The starting design is a minibinder of three helices, set against a largely helical target, an ECF-subfamily RNA polymerase sigma-70 factor from Pedobacter.

Target sequence: MKSDKHKSSDLELLLSLKKGNKTAYAEIYERYWSLLLQHAIGMLQDEDIAQDVVQDIFQMLWEKHPVLNIHTSLSSFLYTAVRYRILDQFKRSKIEDRFLSTLLTEMECAVTSTDDAIAEKEFARKMEYGLSKLPPKMRRVFELSRIHEYSYREISEEMNLSDNTVKRQISNALKIMRESVKKGYLFFCY

Starting binder sequence: SSLKTFIIYKILAILIIVDGMPDPKKREFRRQARELIKELRKAKTREEIKEIVKKFKEAYEKFKQ

The binder's first helix runs along a hydrophobic surface that includes target Leu100, Met107, Phe123 and Phe142. Its second helix lies near target Arg146 and Glu149, and its third covers target Leu104 to Val111. All structures and binding changes described here are computed, not measured. Each design mutates the best binder so far, called the parent, and is compared with it.

The first design carries p.Gly20Glu, where the binder's glycine only grazes target Ile49, Gln89 and Arg178. Predicted engagement is comparable to the parent's. The glutamate forms a salt bridge with target Lys182 but also sits near Glu96, so attraction and repulsion may cancel.

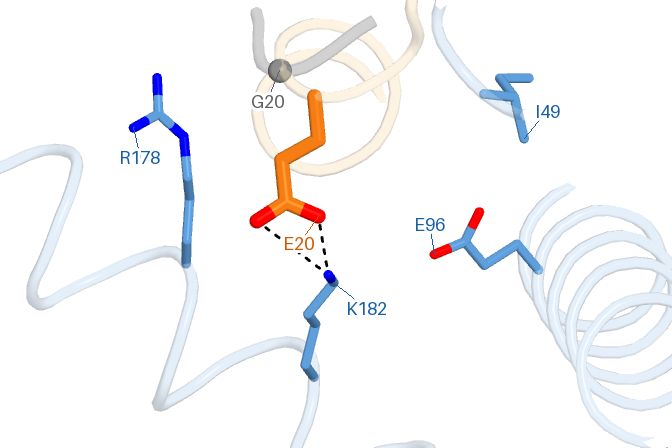
Binder p.Gly20Glu near target Glu96, Arg178 and Lys182, with the old side chain gray, the new one orange and target residues blue. Each close-up shows one of several predicted models, with close polar atoms joined by dashes; the text goes by what most predictions agree on, which may be fewer bonds.

Next, p.Arg46Ala removes an arginine that hydrogen-bonds to the backbone of target Ala110, Val111 and Ser113. It likely leaves complex formation unaffected. Alanine makes no lasting contact, suggesting that those bonds contribute little.

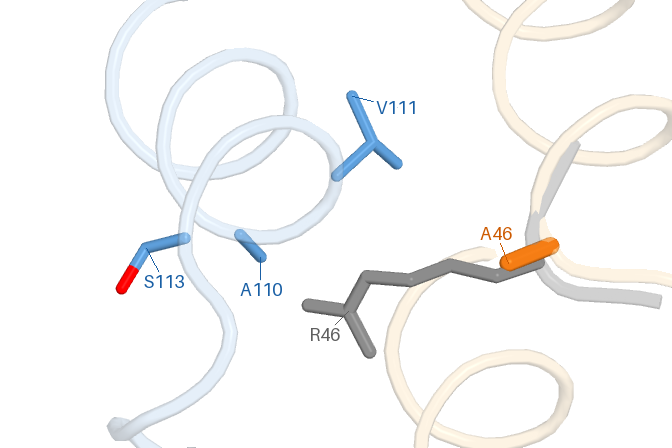
Binder p.Arg46Ala beside target Ala110, Val111 and Ser113.

In p.Lys10His + p.Ile14Phe, the original lysine pairs with target Glu106 and lies along Leu103, Met107 and Phe123, while the isoleucine meets target Leu100 and Leu103. Once both are introduced, the modelled interaction persists essentially unaltered. Histidine hydrogen-bonds to Glu106 and phenylalanine extends to Leu104 and Met107, but neighbouring binder residues lose contacts, perhaps offsetting the added coverage.

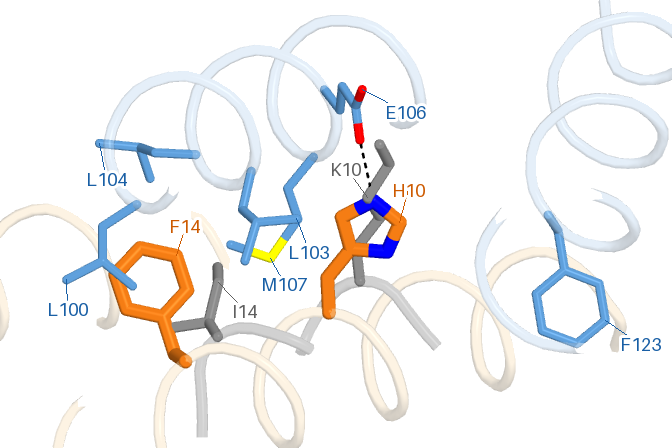
Binder p.Lys10His + p.Ile14Phe with target Leu100, Leu103, Glu106 and Met107.

The mutation p.Leu12Trp enlarges a residue resting against target Phe142. Design and parent are predicted to be equivalent. Tryptophan reaches target Leu131 and Ile147 instead, apparently exchanging one hydrophobic contact surface for another.

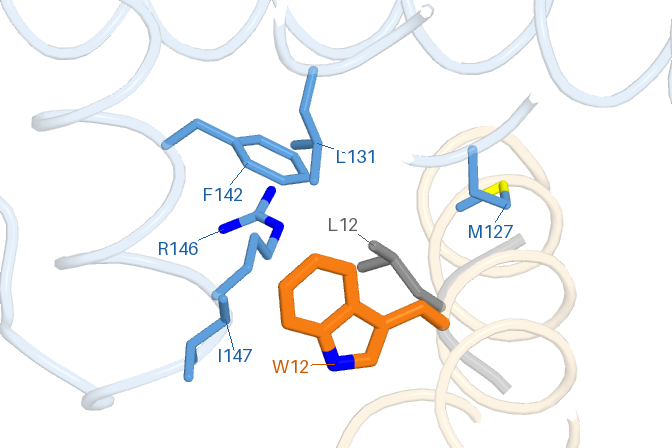
Binder p.Leu12Trp among target Leu131, Phe142 and Ile147.

With p.Arg34Lys, the binder gives up an arginine that bonds to the backbone of target Ser145, touches Glu149 and lies near the like-charged Arg146. Predicted affinity shows no real change. Lysine keeps only the Glu149 contact, so relief of repulsion may balance the lost bond.

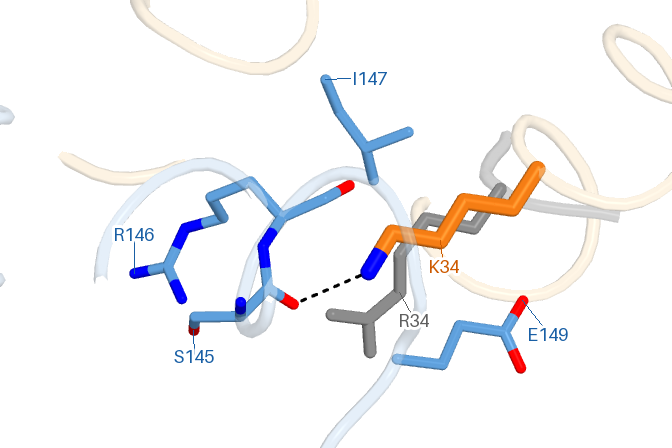
Binder p.Arg34Lys near target Ser145, Arg146 and Glu149.

The pair p.Ile17Asp + p.Lys64Glu replaces an isoleucine nestled among target Glu96, Phe99, Leu100 and Val181, and a lysine paired with target Asp97. It seems to hurt predicted binding severely. The binder can no longer be placed reliably, so its new contacts are unknown. Burying a carboxylate and facing Asp97 with another acid are both plausible costs, and they cannot be separated here.

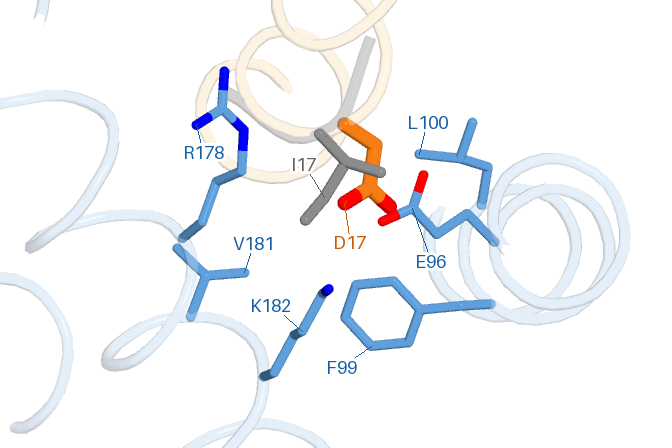
Binder p.Ile17Asp, laid onto the parent's pose, among target Glu96, Phe99, Leu100 and Val181.

In p.Phe6Ser, the outgoing ring lies against target Ala110, Glu120 and Phe123. Predicted engagement improves, and this design becomes the parent. Serine hydrogen-bonds to Glu120, binder Lys10 gains a salt bridge to the same residue, and binder Tyr9 reaches target Glu128. A small polar group probably suits this acidic spot better than a bulky ring.

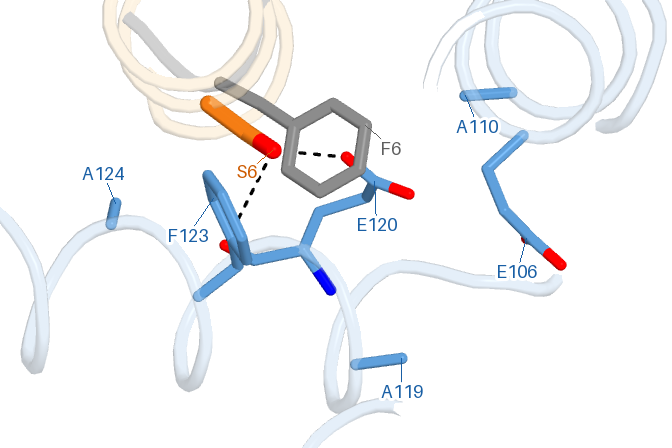
Binder p.Phe6Ser near target Ala110, Glu120 and Phe123.

The mutation p.Tyr9Lys replaces a tyrosine that spans target Phe123, Ala124, Met127 and Leu131 and hydrogen-bonds to Glu128. It likely disfavors complex formation. Lysine retains only Phe123 and forms no bridge to Glu128, which suggests that this surface needs the ring's broad coverage more than a positive charge.

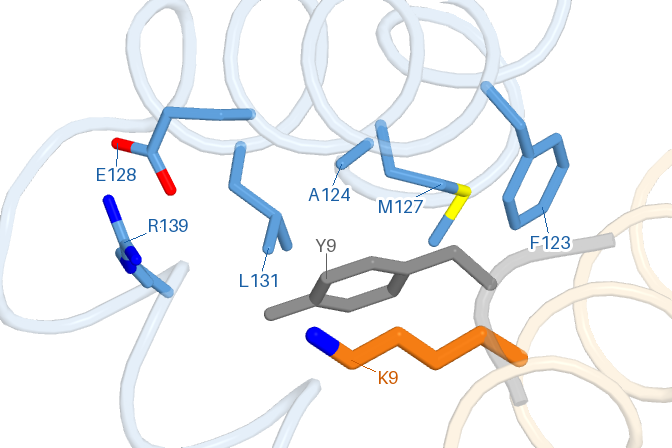
Binder p.Tyr9Lys against target Phe123, Met127, Glu128 and Leu131.

In p.Asp19Glu + p.Glu35Arg, the parent's aspartate pairs with target Arg178, while its Glu35 has no stable partner. With both mutations, the modelled interaction strengthens, and they are carried forward. Glu19 bridges to target Arg146 and rests on Leu174, while Arg35 only brushes target Glu149. The longer acid may fit better, or the charge reversal may help near Glu149; neither is tested alone.

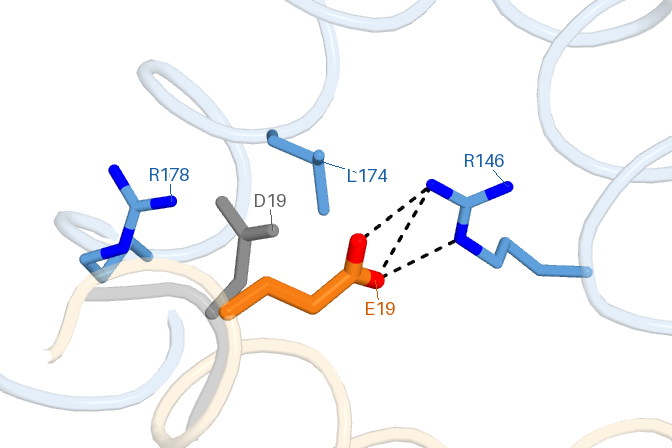
Binder p.Asp19Glu with target Arg146, Leu174 and Arg178.

On the third helix, p.Phe56Trp enlarges a ring that contacts target Leu104 and Met107. The design is predicted to be far weaker than the parent. Tryptophan keeps Met107 but loses Leu104, and contacts shift along the binder's first helix. The larger ring may disturb how the helices sit together on the target.

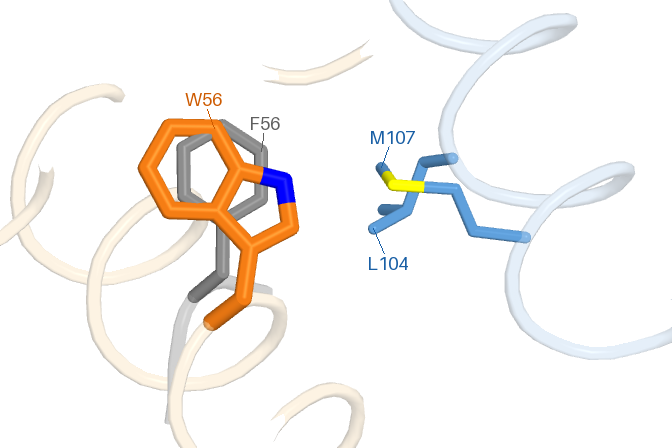
Binder p.Phe56Trp beside target Leu104 and Met107.

The mutation p.Arg34Gln revisits the arginine near target Arg146 and Glu149, now bonded to the backbones of Ser145 and Tyr150. Compared with the parent, the binder shows no clear change in predicted affinity. Glutamine keeps the Ser145 bond and the Glu149 contact without the repulsion. Taken with the lysine variant, this suggests that arginine is dispensable here.

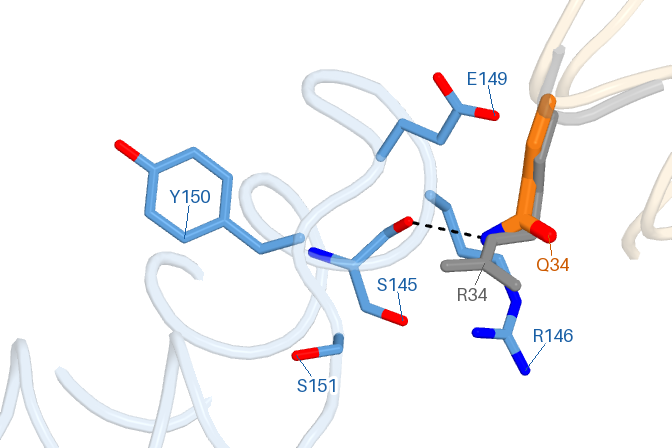
Binder p.Arg34Gln near target Ser145, Arg146, Glu149 and Tyr150.

The pair p.Ile14Tyr + p.Pro22Arg alters an isoleucine touching target Leu100, Leu103 and Leu104, and a loop proline touching target Leu44 and Phe90. It appears neutral for predicted binding. Tyrosine bonds to the Leu100 backbone and trades Leu104 for Met107, while arginine pairs with target Asp52. The new polar interactions may simply compensate for lost hydrophobic ones.

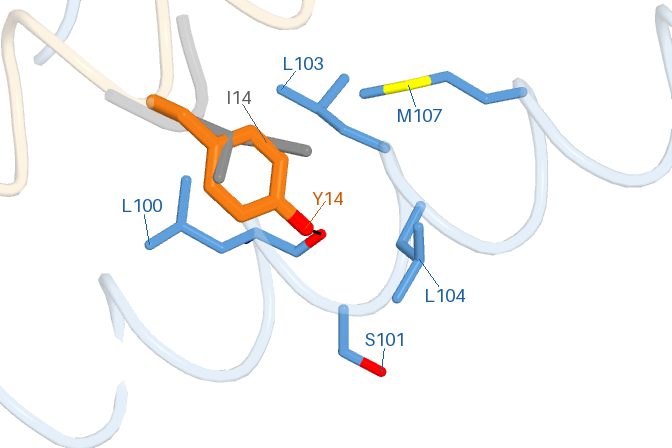
Binder p.Ile14Tyr among target Leu100, Leu103, Leu104 and Met107.

With p.Tyr60Phe, a ring lying over target Leu100 and Leu104 loses its hydroxyl. Modelled engagement is comparable to the parent's. Phenylalanine covers the same leucines, so the hydroxyl probably adds little.

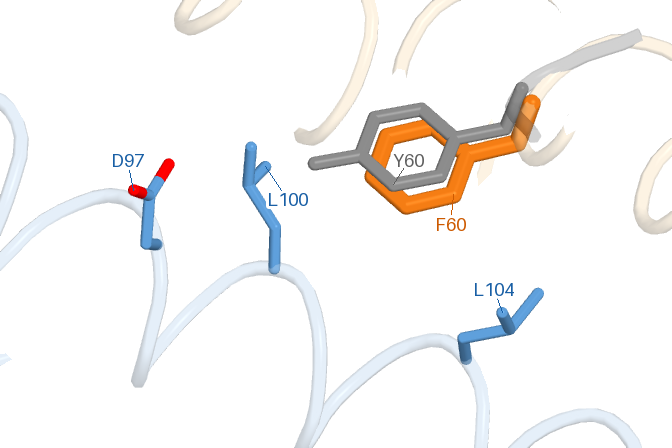
Binder p.Tyr60Phe over target Leu100 and Leu104.

The mutation p.Lys10Tyr replaces the lysine that bridges target Glu106 and Glu120 and lies along Met107 and Phe123. Complex formation is likely unaffected. Tyrosine touches all of these, adds Leu103 and hydrogen-bonds to Glu106. As with histidine earlier, a ring with a polar group seems able to stand in for the charge.

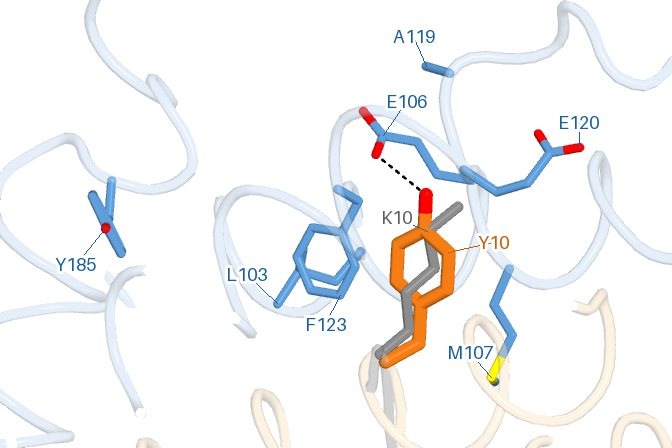
Binder p.Lys10Tyr among target Leu103, Glu106, Met107, Glu120 and Phe123.

In p.Ile7Val + p.Glu19Asp, the binder shortens both an isoleucine touching target Met107 and Val111 and the glutamate engaging target Arg146 and Leu174. The modelled interaction weakens. Valine loses Val111, and aspartate only skims Arg146, Leu174 and Arg178. This agrees with an advantage for glutamate at position 19, although valine may share the responsibility.

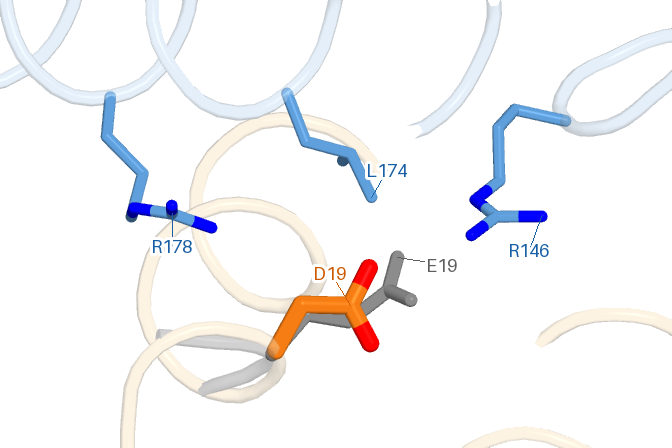
Binder p.Glu19Asp near target Arg146, Leu174 and Arg178.

The mutation p.Leu40Ala trims a second-helix residue with no persistent target contact. The design is predicted to be stronger and becomes the parent. Alanine also stays clear of the target. Binder Arg46 regains a bond to the backbone of target Ser113, but that bond also appears in designs that bring no gain, so the contacts do not explain this result.

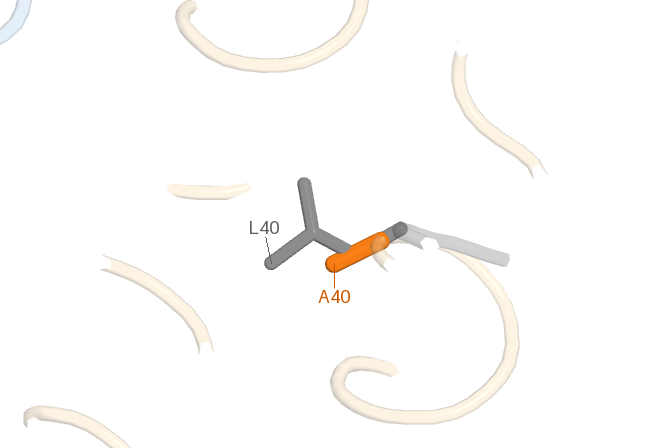
Binder p.Leu40Ala, with no target residue close enough to be drawn.

The pair p.Ile7Phe + p.Ile16Leu changes one isoleucine against target Met107 and another against target Phe142, Met177 and Arg178. Relative to the parent, the binder shows a large loss of predicted affinity. Phenylalanine reaches nothing new, leucine loses Phe142, and the bridge from binder Glu19 to target Arg146 disappears. Both replacements are hydrophobic, which points to a mismatch of shape at one or both positions.

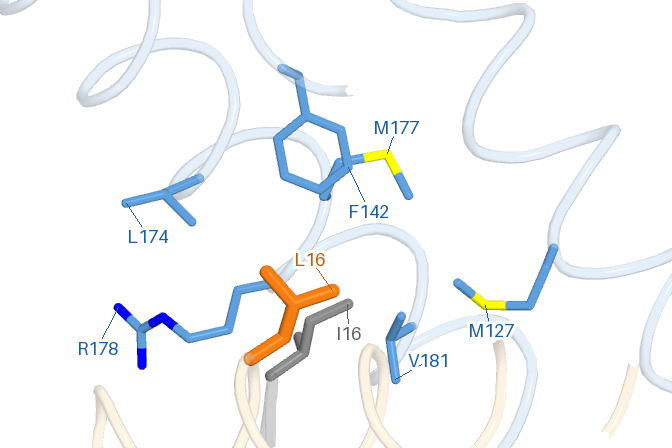
Binder p.Ile16Leu among target Phe142, Met177 and Arg178.

The mutation p.Ser2Thr adds a methyl group to a serine touching target Lys121. It seems neutral for predicted binding. Threonine also reaches target Glu120, a contact probably too peripheral to matter.

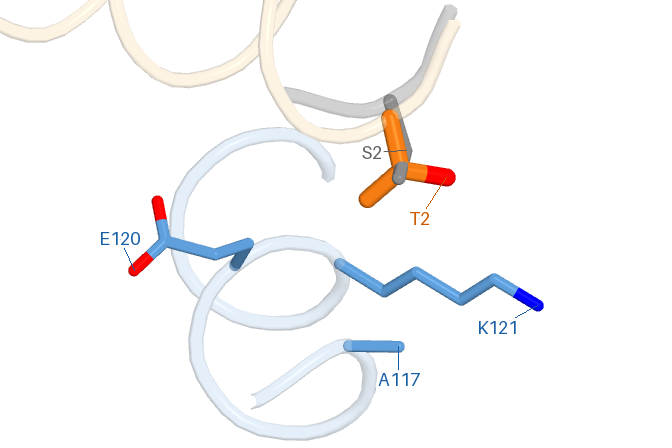
Binder p.Ser2Thr beside target Glu120 and Lys121.

The best design overall therefore carries p.Phe6Ser + p.Asp19Glu + p.Glu35Arg + p.Leu40Ala. Its interface is modelled with confidence, and it is predicted to bind far better than the starting design.

Final binder sequence: SSLKTSIIYKILAILIIVEGMPDPKKREFRRQARRLIKEARKAKTREEIKEIVKKFKEAYEKFKQ

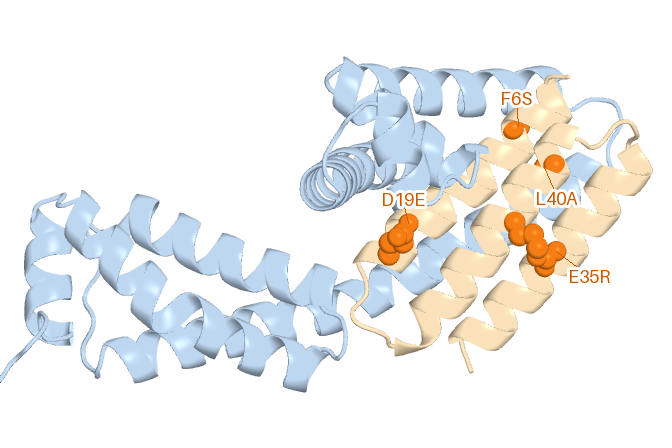
The whole final complex, with the target pale blue, the binder pale orange and side chains that differ from the start as orange spheres.

Against this target, the predictions favor a closely fitted hydrophobic face with polar partners along its edges. The clearest preferences are for binder Tyr9 across target Phe123 to Leu131, Phe56 over target Leu104 and Met107, and a small polar residue at position 6 beside target Glu120. Paired mutations give less direct support for isoleucines at binder positions 7, 16 and 17, glutamate at 19 reaching target Arg146, arginine at 35, and lysine at 64. Alanine is favored over leucine at binder position 40, for reasons that remain unclear.

Binder positions 2, 10, 12, 14, 20, 22, 34, 46 and 60 tolerate the replacements tried, and extra contacts there bring no predicted gain. The changes to avoid are lysine in place of Tyr9, tryptophan in place of Phe56 and, more tentatively, reshaping the isoleucines at 7 and 16 or placing acids near target Glu96 and Asp97 through binder positions 17 and 64.